Target: the rubrerythrin diiron-binding domain-containing protein from Coprothermobacter.

Target sequence: MELEKAISAVQYALEMEKEGVRFYGEKADEATTPSVKDLFTGLKRMEENHVDYLSKVLGHLKDENTFLDEMPPEETPFERLKAEESEFNFGEIAALRMAMLLEHDFAQFYKKAAEHTDDDIGKQIYLKLAKWEEEHEAAIRNELDNLMKEHWYDMGFSPLL

Starting minibinder, the first template: MLSKKELFEIFKKKALKFFKKKWGLDEEDEKKFDEYFKKIEKPVLNDDEIMEELEDANDGDDEEDSAVLFFKLKSKL

Predicted starting complex, target first:
């Protein structure tokens, strides 16, 4: 295992996840639609869990010269809050679209890190994190689609299949 | 260089394409869509800020940018 390369990749991942925490914290604070605020608050918490986990992985690499033999925490699927009538919020839609790009980039980073890692444990860690980031992106897509669908219906268009 | 009217028609076509692809539209919905665009055409063409946003949405890589702007215009107009 190329230890210096592994340490650098985990350090980069840690900084990337910290930026995610800041982003979701800001967007949760700005959000007024309850379902959007709840989603960003939950995503912030999940990225905080990734920061805590990756900090342990990094420490183990530095102290023991091996990947931590512990997988990332399991995440509970996001359940969308029951919608209350609210005005269309363009700023929240823009934030959700930015969030999807962010999560896509996180997933791509972890997939690439898994490809460049020969260590079996390290590869499994990265693939599991990539899976969670893909699920984050899917949750954001679902929220965006539901908000747009609700507004579409409110404009007097036919209900969708 | 495209005219304001040509830019507006491109925007309409992109938004319609997104909604057809994403959610499907029946004939009644397309009529409502056309009627809405007829209603907003003059206000949109006369607002330089909206026209700038419309041109930016038209330059986007997918039709979702145009769909999002469509919803934004509903709240402004």

All structures here are computed models, and every effect on binding is an estimate drawn from them that no experiment has yet tested.

## W23V and E64W

Problem: In the template, binder Trp23 on helix 1 lies against target Met148, Lys149, Trp152 and Leu160. Binder Glu64 on helix 4 forms salt bridges with target Arg97 and Arg141, though target Asp145 is also near. What happens when W23V and E64W are made together?

Solution: The variant is predicted to impair binding, and the template stays. The model does not place the new side chains reliably, so there are no new contacts to read. A likely reason is that valine offers less surface than tryptophan, while Trp64 cannot replace a negative charge facing two arginines. The pair does not show which mutation costs more.

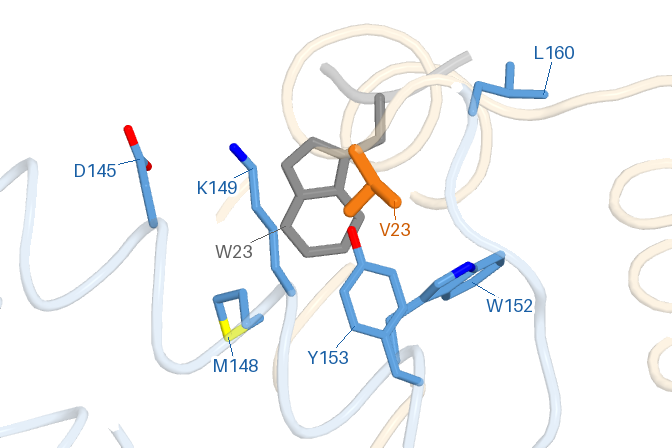
W23V in close-up, with the old side chain in gray, the new one in orange and target residues, including Met148, Lys149 and Trp152, in blue. Only one of the repeated predictions is pictured each time, with dashes for its possible hydrogen bonds; only those that persist from model to model count as bonds in the text.

## F19L and F71N

Problem: Binder Phe19 on helix 1 touches target Trp152. Binder Phe71 on helix 4 reaches target Phe88, Met148, His151, Trp152 and Met155. Can the interface accept F19L and F71N?

Solution: This variant is predicted to destabilize the complex strongly, so the template is unchanged. Again the new side chains have no dependable position. Asparagine is polar, and it probably suits a largely hydrophobic group of target residues poorly; how much F19L adds is unknown.

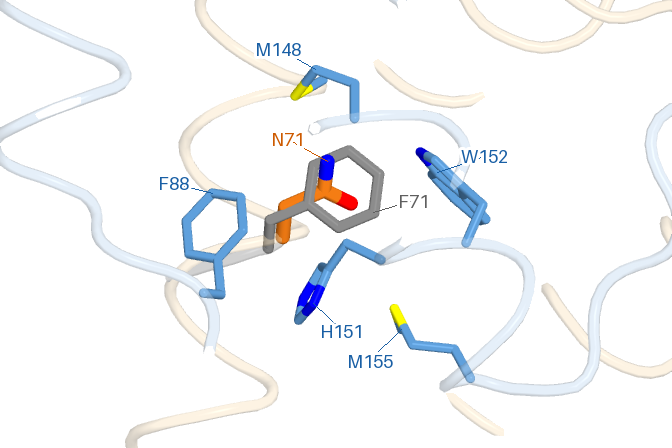
F71N in close-up, among target Phe88, Met148, His151, Trp152 and Met155.

## K22E and L54I

Problem: Binder Lys22 on helix 1 makes a salt bridge with target Asp145, despite having the like-charged target Arg141 close by. Binder Leu54 on helix 3 has no steady target contact. What do K22E and L54I do?

Solution: The prediction is a plain loss, and the template stands. The new contacts cannot be read with confidence. Reversing the charge at position 22 would put glutamate near Asp145, and that repulsion may outweigh any attraction to Arg141.

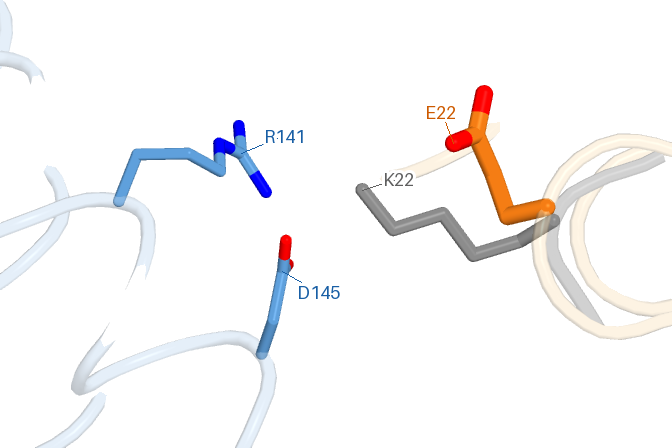
K22E in close-up, beside target Arg141 and Asp145.

## G24N and D29A

Problem: Binder Gly24, in a loop, has no steady target contact. Binder Asp29 on helix 2 lies against target Phe157 and hydrogen-bonds to both the backbone and the side chain of target Ser158. Does the complex need those bonds, or can it take G24N and D29A?

Solution: The variant is predicted to be neutral, and the template is kept. Ala29 has only marginal contact with Phe157 and Ser158, and Asn24 still has no steady partner. Elsewhere, binder Phe33 gains contact with target Trp152, and binder Tyr36 with target Met155 and Phe157. These gains may offset the lost hydrogen bonds.

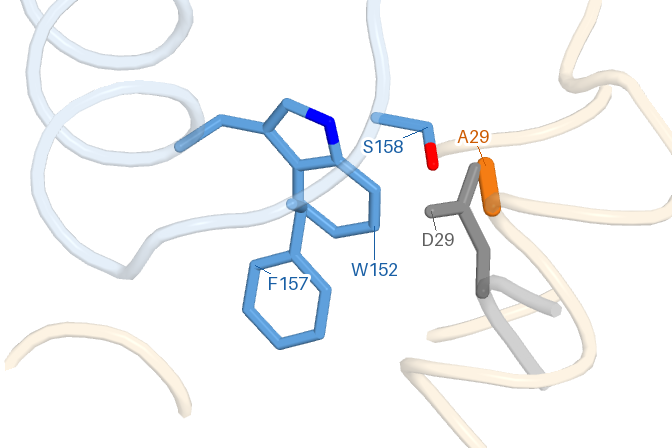
D29A in close-up, near target Trp152, Phe157 and Ser158.

## F18T and K22E

Problem: K22E returns, now beside F18T. In the template, binder Phe18 on helix 1 sits against target Met148, and binder Lys22 pairs with target Asp145. How does the complex respond to losing both side chains?

Solution: It is much less likely to bind, by the model, and the template holds. No trustworthy placement emerges for either new residue. Threonine is smaller and more polar than phenylalanine, a probable handicap beside methionine, and the charge problem at position 22 remains. The two effects cannot be separated.

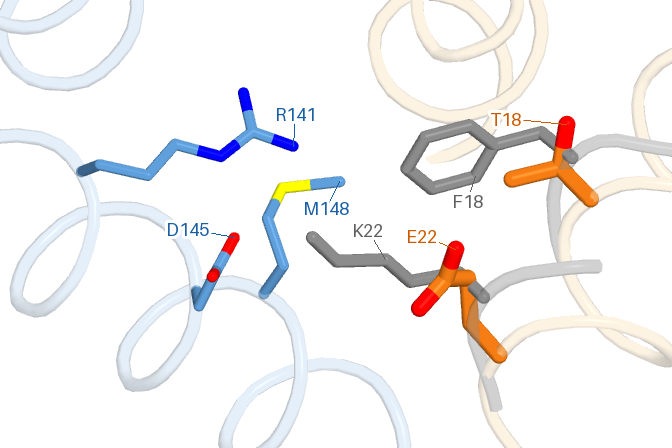
K22E and F18T in close-up, with target Arg141, Asp145 and Met148.

## W23F and K74L

Problem: W23F swaps one aromatic residue for another where binder Trp23 meets target Met148, Lys149, Trp152 and Leu160. K74L replaces a helix 4 lysine that lies along target Met155. Is a smaller aromatic ring enough at position 23?

Solution: The predicted effect is neutral, so the template does not change. Phe23 keeps all four of tryptophan's contacts, and Leu74 keeps Met155. Binder Tyr36 gains contacts with target Met155 and Phe157, while binder Val68 loses target Phe90 and binder Phe70 loses Met155. Retaining a broad aromatic surface at position 23 plausibly helps.

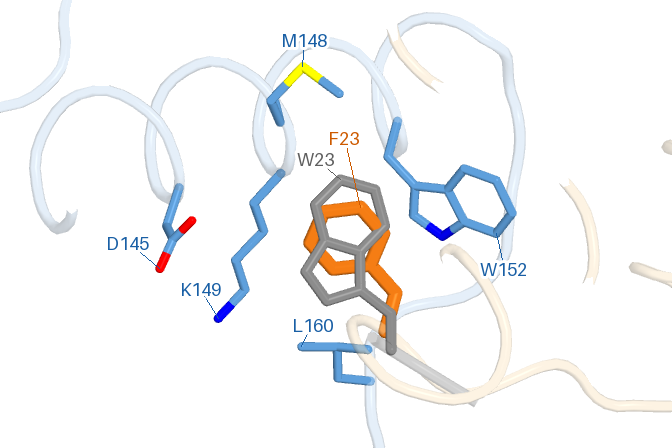
W23F in close-up, against target Met148, Lys149, Trp152 and Leu160.

## A67I and K72R

Problem: Binder Ala67 on helix 4 only grazes target Met148, and its neighbor Lys72 rests on target Phe90. Do the larger side chains of A67I and K72R improve the fit?

Solution: They are predicted to be deleterious as a pair, and the template remains. Arg72 touches both Phe88 and Phe90 of the target, yet Ile67 still makes only slight contact with Met148, and binder Phe18 loses that same methionine. The lost Phe18 contact may contribute, but the contacts do not settle the matter.

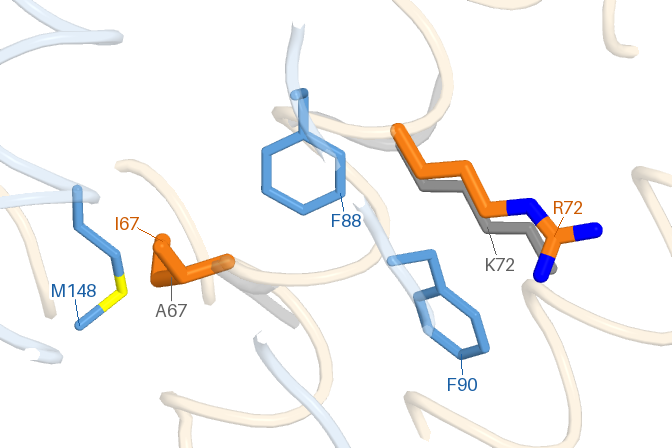
K72R and A67I in close-up, near target Phe88, Phe90 and Met148.

## K22Y and F71H

Problem: Binder Lys22 holds its salt bridge with target Asp145, and binder Phe71 its broad contact around target Trp152. K22Y removes a charge, and F71H keeps a ring but makes it more polar. Is a ring alone sufficient at position 71?

Solution: A large predicted loss follows, and the template is retained. Neither new side chain is placed reliably. Losing the positive charge opposite Asp145 and adding polarity among hydrophobic residues are both plausible causes, tested here only together.

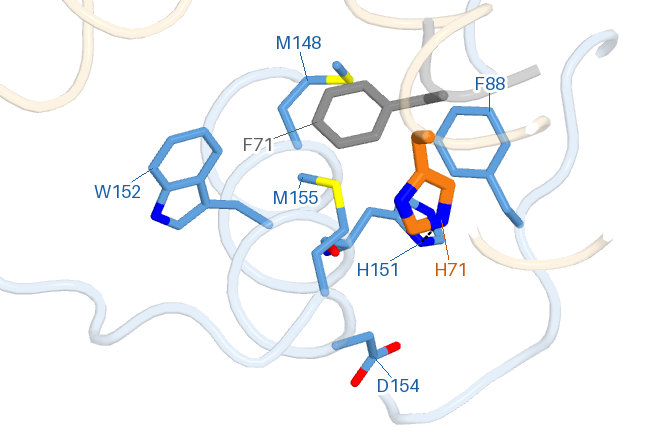
F71H in close-up, with target Phe88, Met148, His151, Trp152, Asp154 and Met155.

## D29S and K74A

Problem: Binder Asp29 still touches target Phe157 and hydrogen-bonds to target Ser158, and binder Lys74 still lies against target Met155. D29S and K74A shorten both side chains. What is the cost, or the benefit?

Solution: The variant is predicted to stabilize the complex by a large margin, and it becomes the new template, carrying Ser29 and Ala74. Ser29 keeps Phe157 but loses the bonds to Ser158, and Ala74 hardly meets Met155. Meanwhile, the binder Trp23 backbone bonds with the target Leu160 backbone, and binder Tyr36 gains contact with Met155 and a hydrogen bond to its backbone. These gains may matter, but the contacts do not fully explain so large an effect or divide the credit.

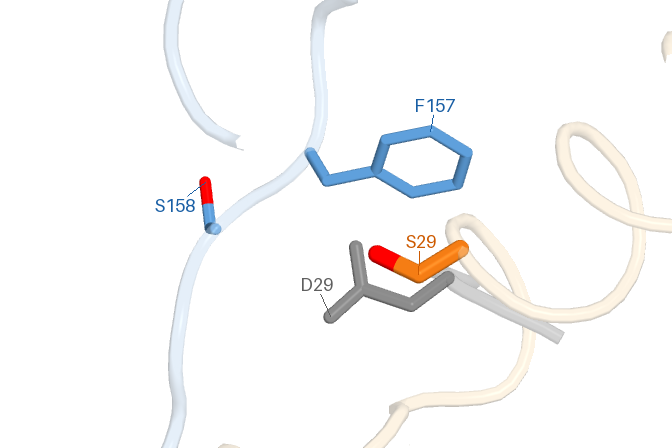
D29S in close-up, beside target Phe157 and Ser158.

## F19L and F70V

Problem: Binder Phe19 touches target Trp152, and binder Phe70 on helix 4 touches target Met155. F19L and F70V keep both positions hydrophobic but remove the rings. Is hydrophobicity enough?

Solution: The pair is predicted to be strongly deleterious, and the template stays. Leu19 and Val70 both keep their main contacts, but binder Tyr36 loses its hydrogen bond to the Met155 backbone and its contact with target Phe157. Smaller, non-aromatic side chains probably cover less of the target, though neither mutation is isolated.

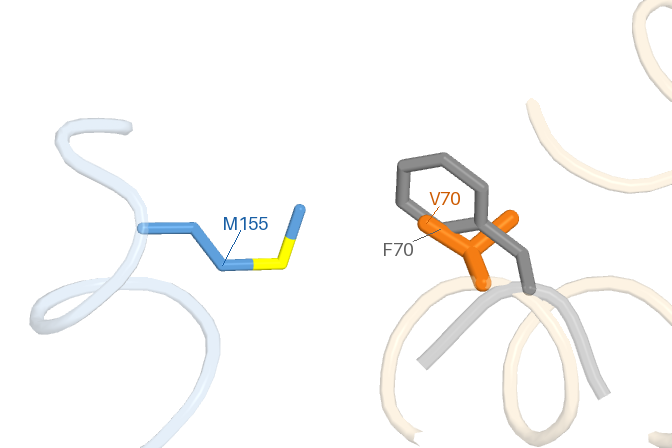
F70V in close-up, facing target Met155.

## L16K

Problem: Binder Leu16 on helix 1 has no steady target contact. What does L16K, made alone, do to binding?

Solution: It is predicted to be neutral, and the template is unchanged. Lys16 also finds no steady partner on the target, which fits a position that takes little direct part in the interface.

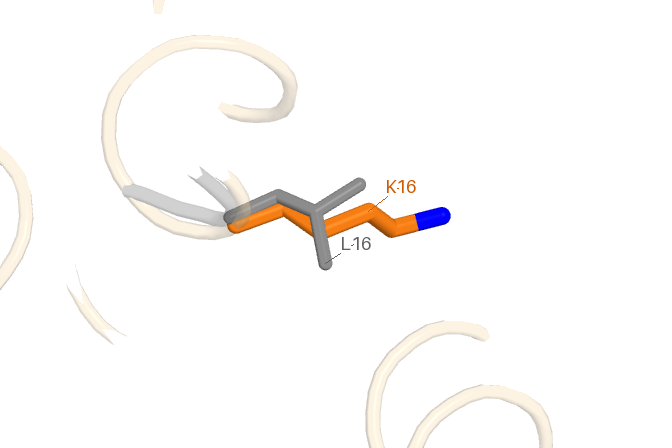
L16K in close-up, with no target residue close enough to be drawn.

## W23V and E64T

Problem: W23V comes back with a different partner, E64T. In the current template, binder Trp23 touches target Met148, Lys149, Trp152 and Pro159, and its backbone bonds with the backbones of target Leu160 and Leu161. Binder Glu64 holds target Arg97 and Arg141. Does threonine serve at position 64?

Solution: Binding is predicted to be impaired, and the template is kept. Val23 retains Lys149 and Trp152 and adds Tyr153, but misses Met148 and Pro159. Thr64 touches Arg97 and hydrogen-bonds to Arg141, with no charge to form a salt bridge. Less surface and less charge are both likely contributors.

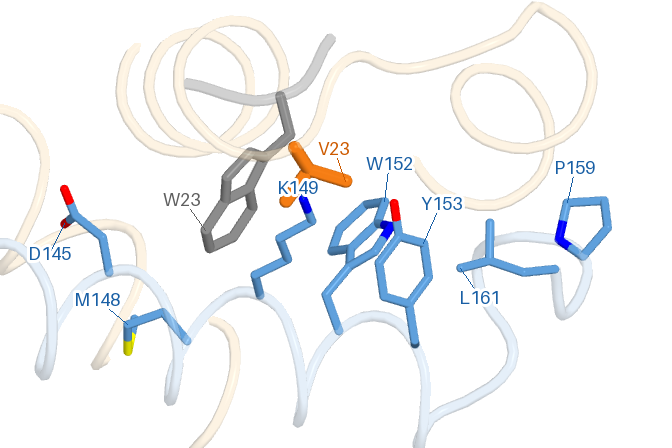
W23V in close-up in the Ser29 and Ala74 background, near target Met148, Lys149, Trp152, Tyr153 and Pro159.

## G24E and E64D

Problem: Binder Gly24 lightly touches target Ser158, Leu160 and Leu161. E64D preserves the negative charge facing target Arg97 and Arg141 on a shorter side chain, while G24E adds a charge in the loop. Is charge all that position 64 needs?

Solution: The model gives a predicted loss, and the template survives. Asp64 keeps both salt bridges but loses contact with target Met148, and Glu24 has no steady contact. The Trp23 backbone bond with Leu160 also disappears. The shorter reach of aspartate may matter, but G24E could share the blame.

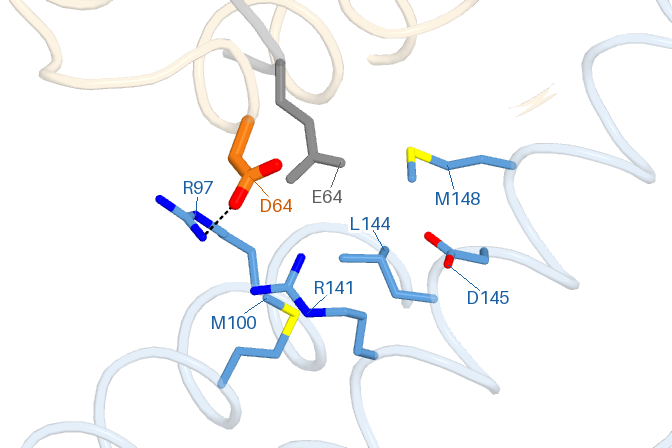
E64D in close-up, with target Arg97, Arg141, Asp145 and Met148.

## D26T and K72Y

Problem: Binder Asp26, in the loop before helix 2, only brushes target Leu160, and binder Lys72 rests on target Phe90. What do D26T and K72Y bring?

Solution: The variant is less likely to bind, by the model, so the template stays. Thr26 makes firmer contact with Leu160, Tyr72 keeps Phe90, and binder Ser29 gains a hydrogen bond to the Ser158 backbone. The contacts look no poorer, so they leave the predicted loss unexplained.

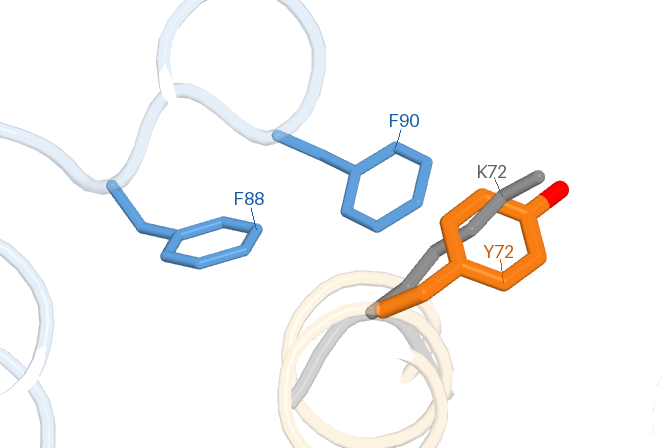
K72Y in close-up, beside target Phe88 and Phe90.

## K20R and S29Y

Problem: Binder Lys20 on helix 1 has slight contact with target Leu161, and binder Ser29 touches target Phe157. Does the much larger side chain of S29Y, made with K20R, add anything?

Solution: The net effect is predicted to be neutral, and the template is kept. Tyr29 touches Phe157 and Leu160 and hydrogen-bonds to the Ser158 backbone, while Arg20 changes little. However, binder Lys32 and Tyr36 lose hydrogen bonds to the backbones of target Gly156 and Met155, which may cancel the gain.

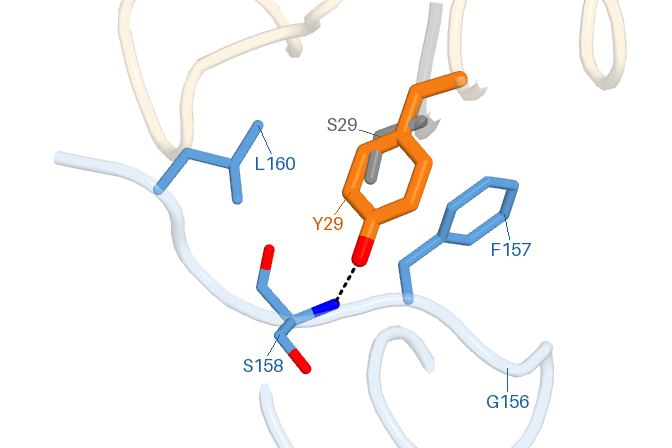
S29Y in close-up, near target Gly156, Phe157, Ser158 and Leu160.

## F18L and E64Q

Problem: Binder Phe18 sits against target Met148, and binder Glu64 bridges to target Arg97 and Arg141. F18L keeps a hydrophobic residue, and E64Q keeps nearly the same size without the charge. Are these close substitutes close enough?

Solution: The pair is predicted to destabilize the complex, and the template remains. Leu18 has no steady target contact. Gln64 hydrogen-bonds to Arg141 and Asp145 and touches Met100, but it has no salt bridges. Loss of the charge and of the Phe18 contact both fit the result.

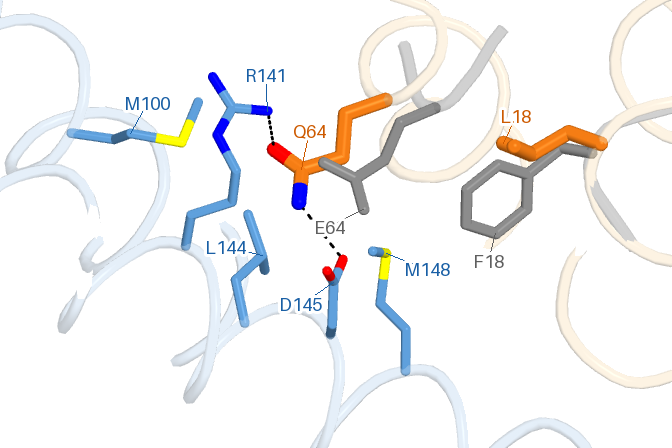
E64Q and F18L in close-up, the old binder laid onto the new pose, with target Met100, Arg141, Asp145 and Met148.

## F19W and K32S

Problem: F19W enlarges the ring facing target Trp152. K32S shortens a helix 2 side chain that touches target Gly156 and Phe157 and hydrogen-bonds to the Gly156 backbone. Can a larger ring make up for a shorter neighbor?

Solution: Apparently not: the variant is predicted to impair binding severely, and the template holds. Trp19 adds Met148 to its Trp152 contact, but Ser32 keeps only Phe157. Serine's shorter reach may explain part of the loss, and a poor fit for the larger Trp19 cannot be excluded.

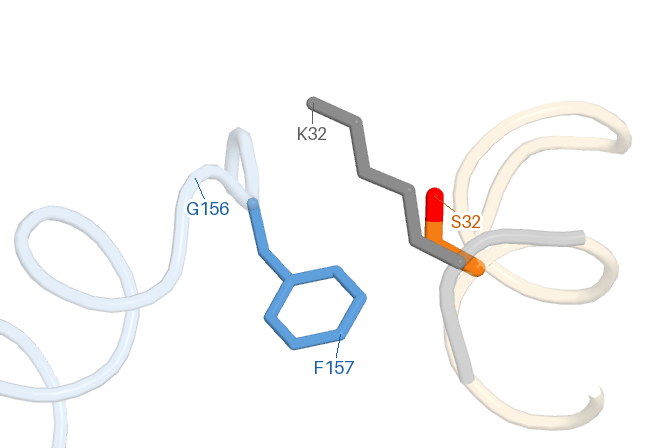
K32S in close-up, against target Gly156 and Phe157.

## L25M and V68L

Problem: Binder Leu25, in the loop after helix 1, touches target Trp152. Binder Val68 on helix 4 meets target Phe90, Ile93, Arg97 and Met148. L25M and V68L both keep the chemistry hydrophobic. Does the change of shape matter?

Solution: The pair is predicted to be beneficial, a plain gain, and it becomes the template. Met25 keeps Trp152; Leu68 keeps Ile93, Arg97 and Met148 but gives up Phe90. Longer hydrophobic side chains may fill the surface better, although the contact list shows no clear gain and the credit stays shared.

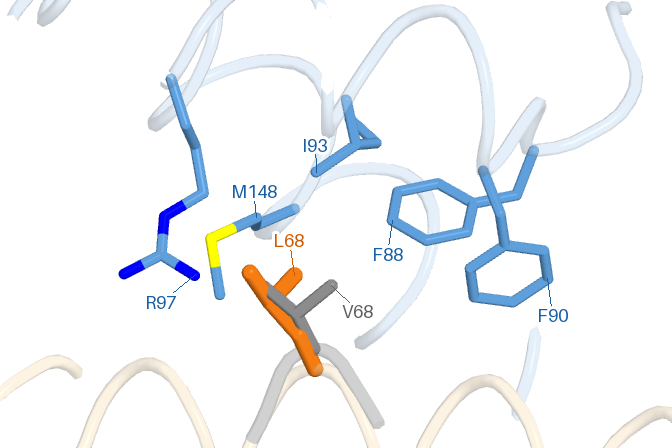
V68L in close-up, among target Phe88, Phe90, Ile93, Arg97 and Met148.

## D26S

Problem: Binder Asp26 still barely reaches target Leu160. What does D26S, made alone, do in this loop?

Solution: It is predicted to improve binding, again by a plain margin, and it is carried forward. Ser26 hydrogen-bonds to target Ser158 through its side chain, and their backbones bond to each other. Binder Ser29 now also bonds to the backbone and side chain of Ser158, though Trp23 loses Pro159 and its backbone bond with Leu160. A small, uncharged polar residue seems to suit this spot.

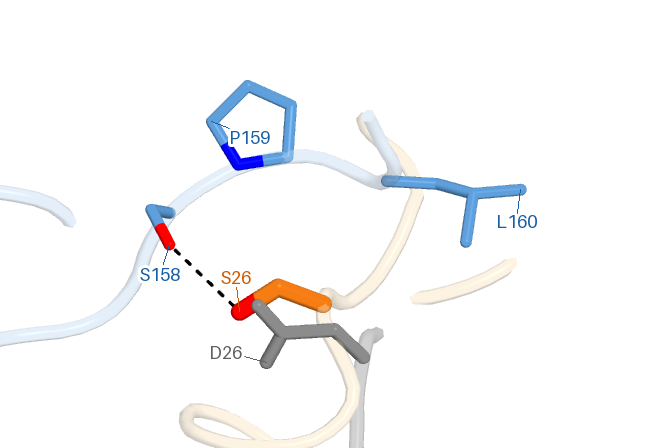
D26S in close-up, near target Ser158, Pro159 and Leu160.

## The final template

The last variant is the best overall. It combines D29S, K74A, L25M, V68L and D26S, and is predicted to bind far better than the starting design.

Final binder sequence: MLSKKELFEIFKKKALKFFKKKWGMSEESEKKFDEYFKKIEKPVLNDDEIMEELEDANDGDDEEDSALLFFKLASKL

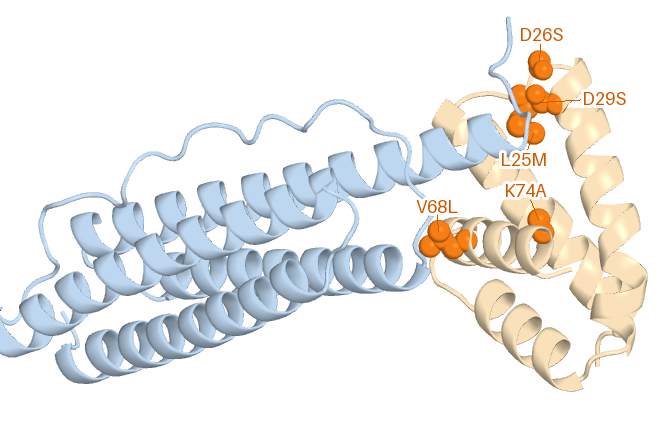
The whole final complex, with the target in pale blue, the binder in pale orange and the side chains that differ from the start as orange spheres.

## What this target wants from a binder

The predictions favor a hydrophobic, largely aromatic binder surface around target Met148, Trp152, Met155 and Phe157. Phe18, Phe19, Phe70 and Phe71 are best left as phenylalanine: every replacement tried there coincides with a predicted loss, though always alongside another mutation. Position 23 wants a broad aromatic residue; phenylalanine appears tolerable, while valine appears in two losing pairs. At position 68, leucine is favored, with its credit shared with Met25.

Charge matters beside this surface. The predictions favor Glu64 facing target Arg97 and Arg141, since tryptophan, threonine, aspartate and glutamine all appear in weaker variants. They also favor Lys22 opposite target Asp145, where glutamate and tyrosine fare poorly. Lys32 is worth keeping for target Gly156 and Phe157, though its only test is paired with F19W.

Near target Ser158, small polar side chains look best. Ser26 has the clearest support, because it is tested alone; Ser29 belongs to a strongly favored pair, while alanine and tyrosine there appear only in neutral ones. What to avoid is polarity in the aromatic cluster, lost or reversed charge at positions 22 and 64, and the assumption that more contacts always mean better predicted binding.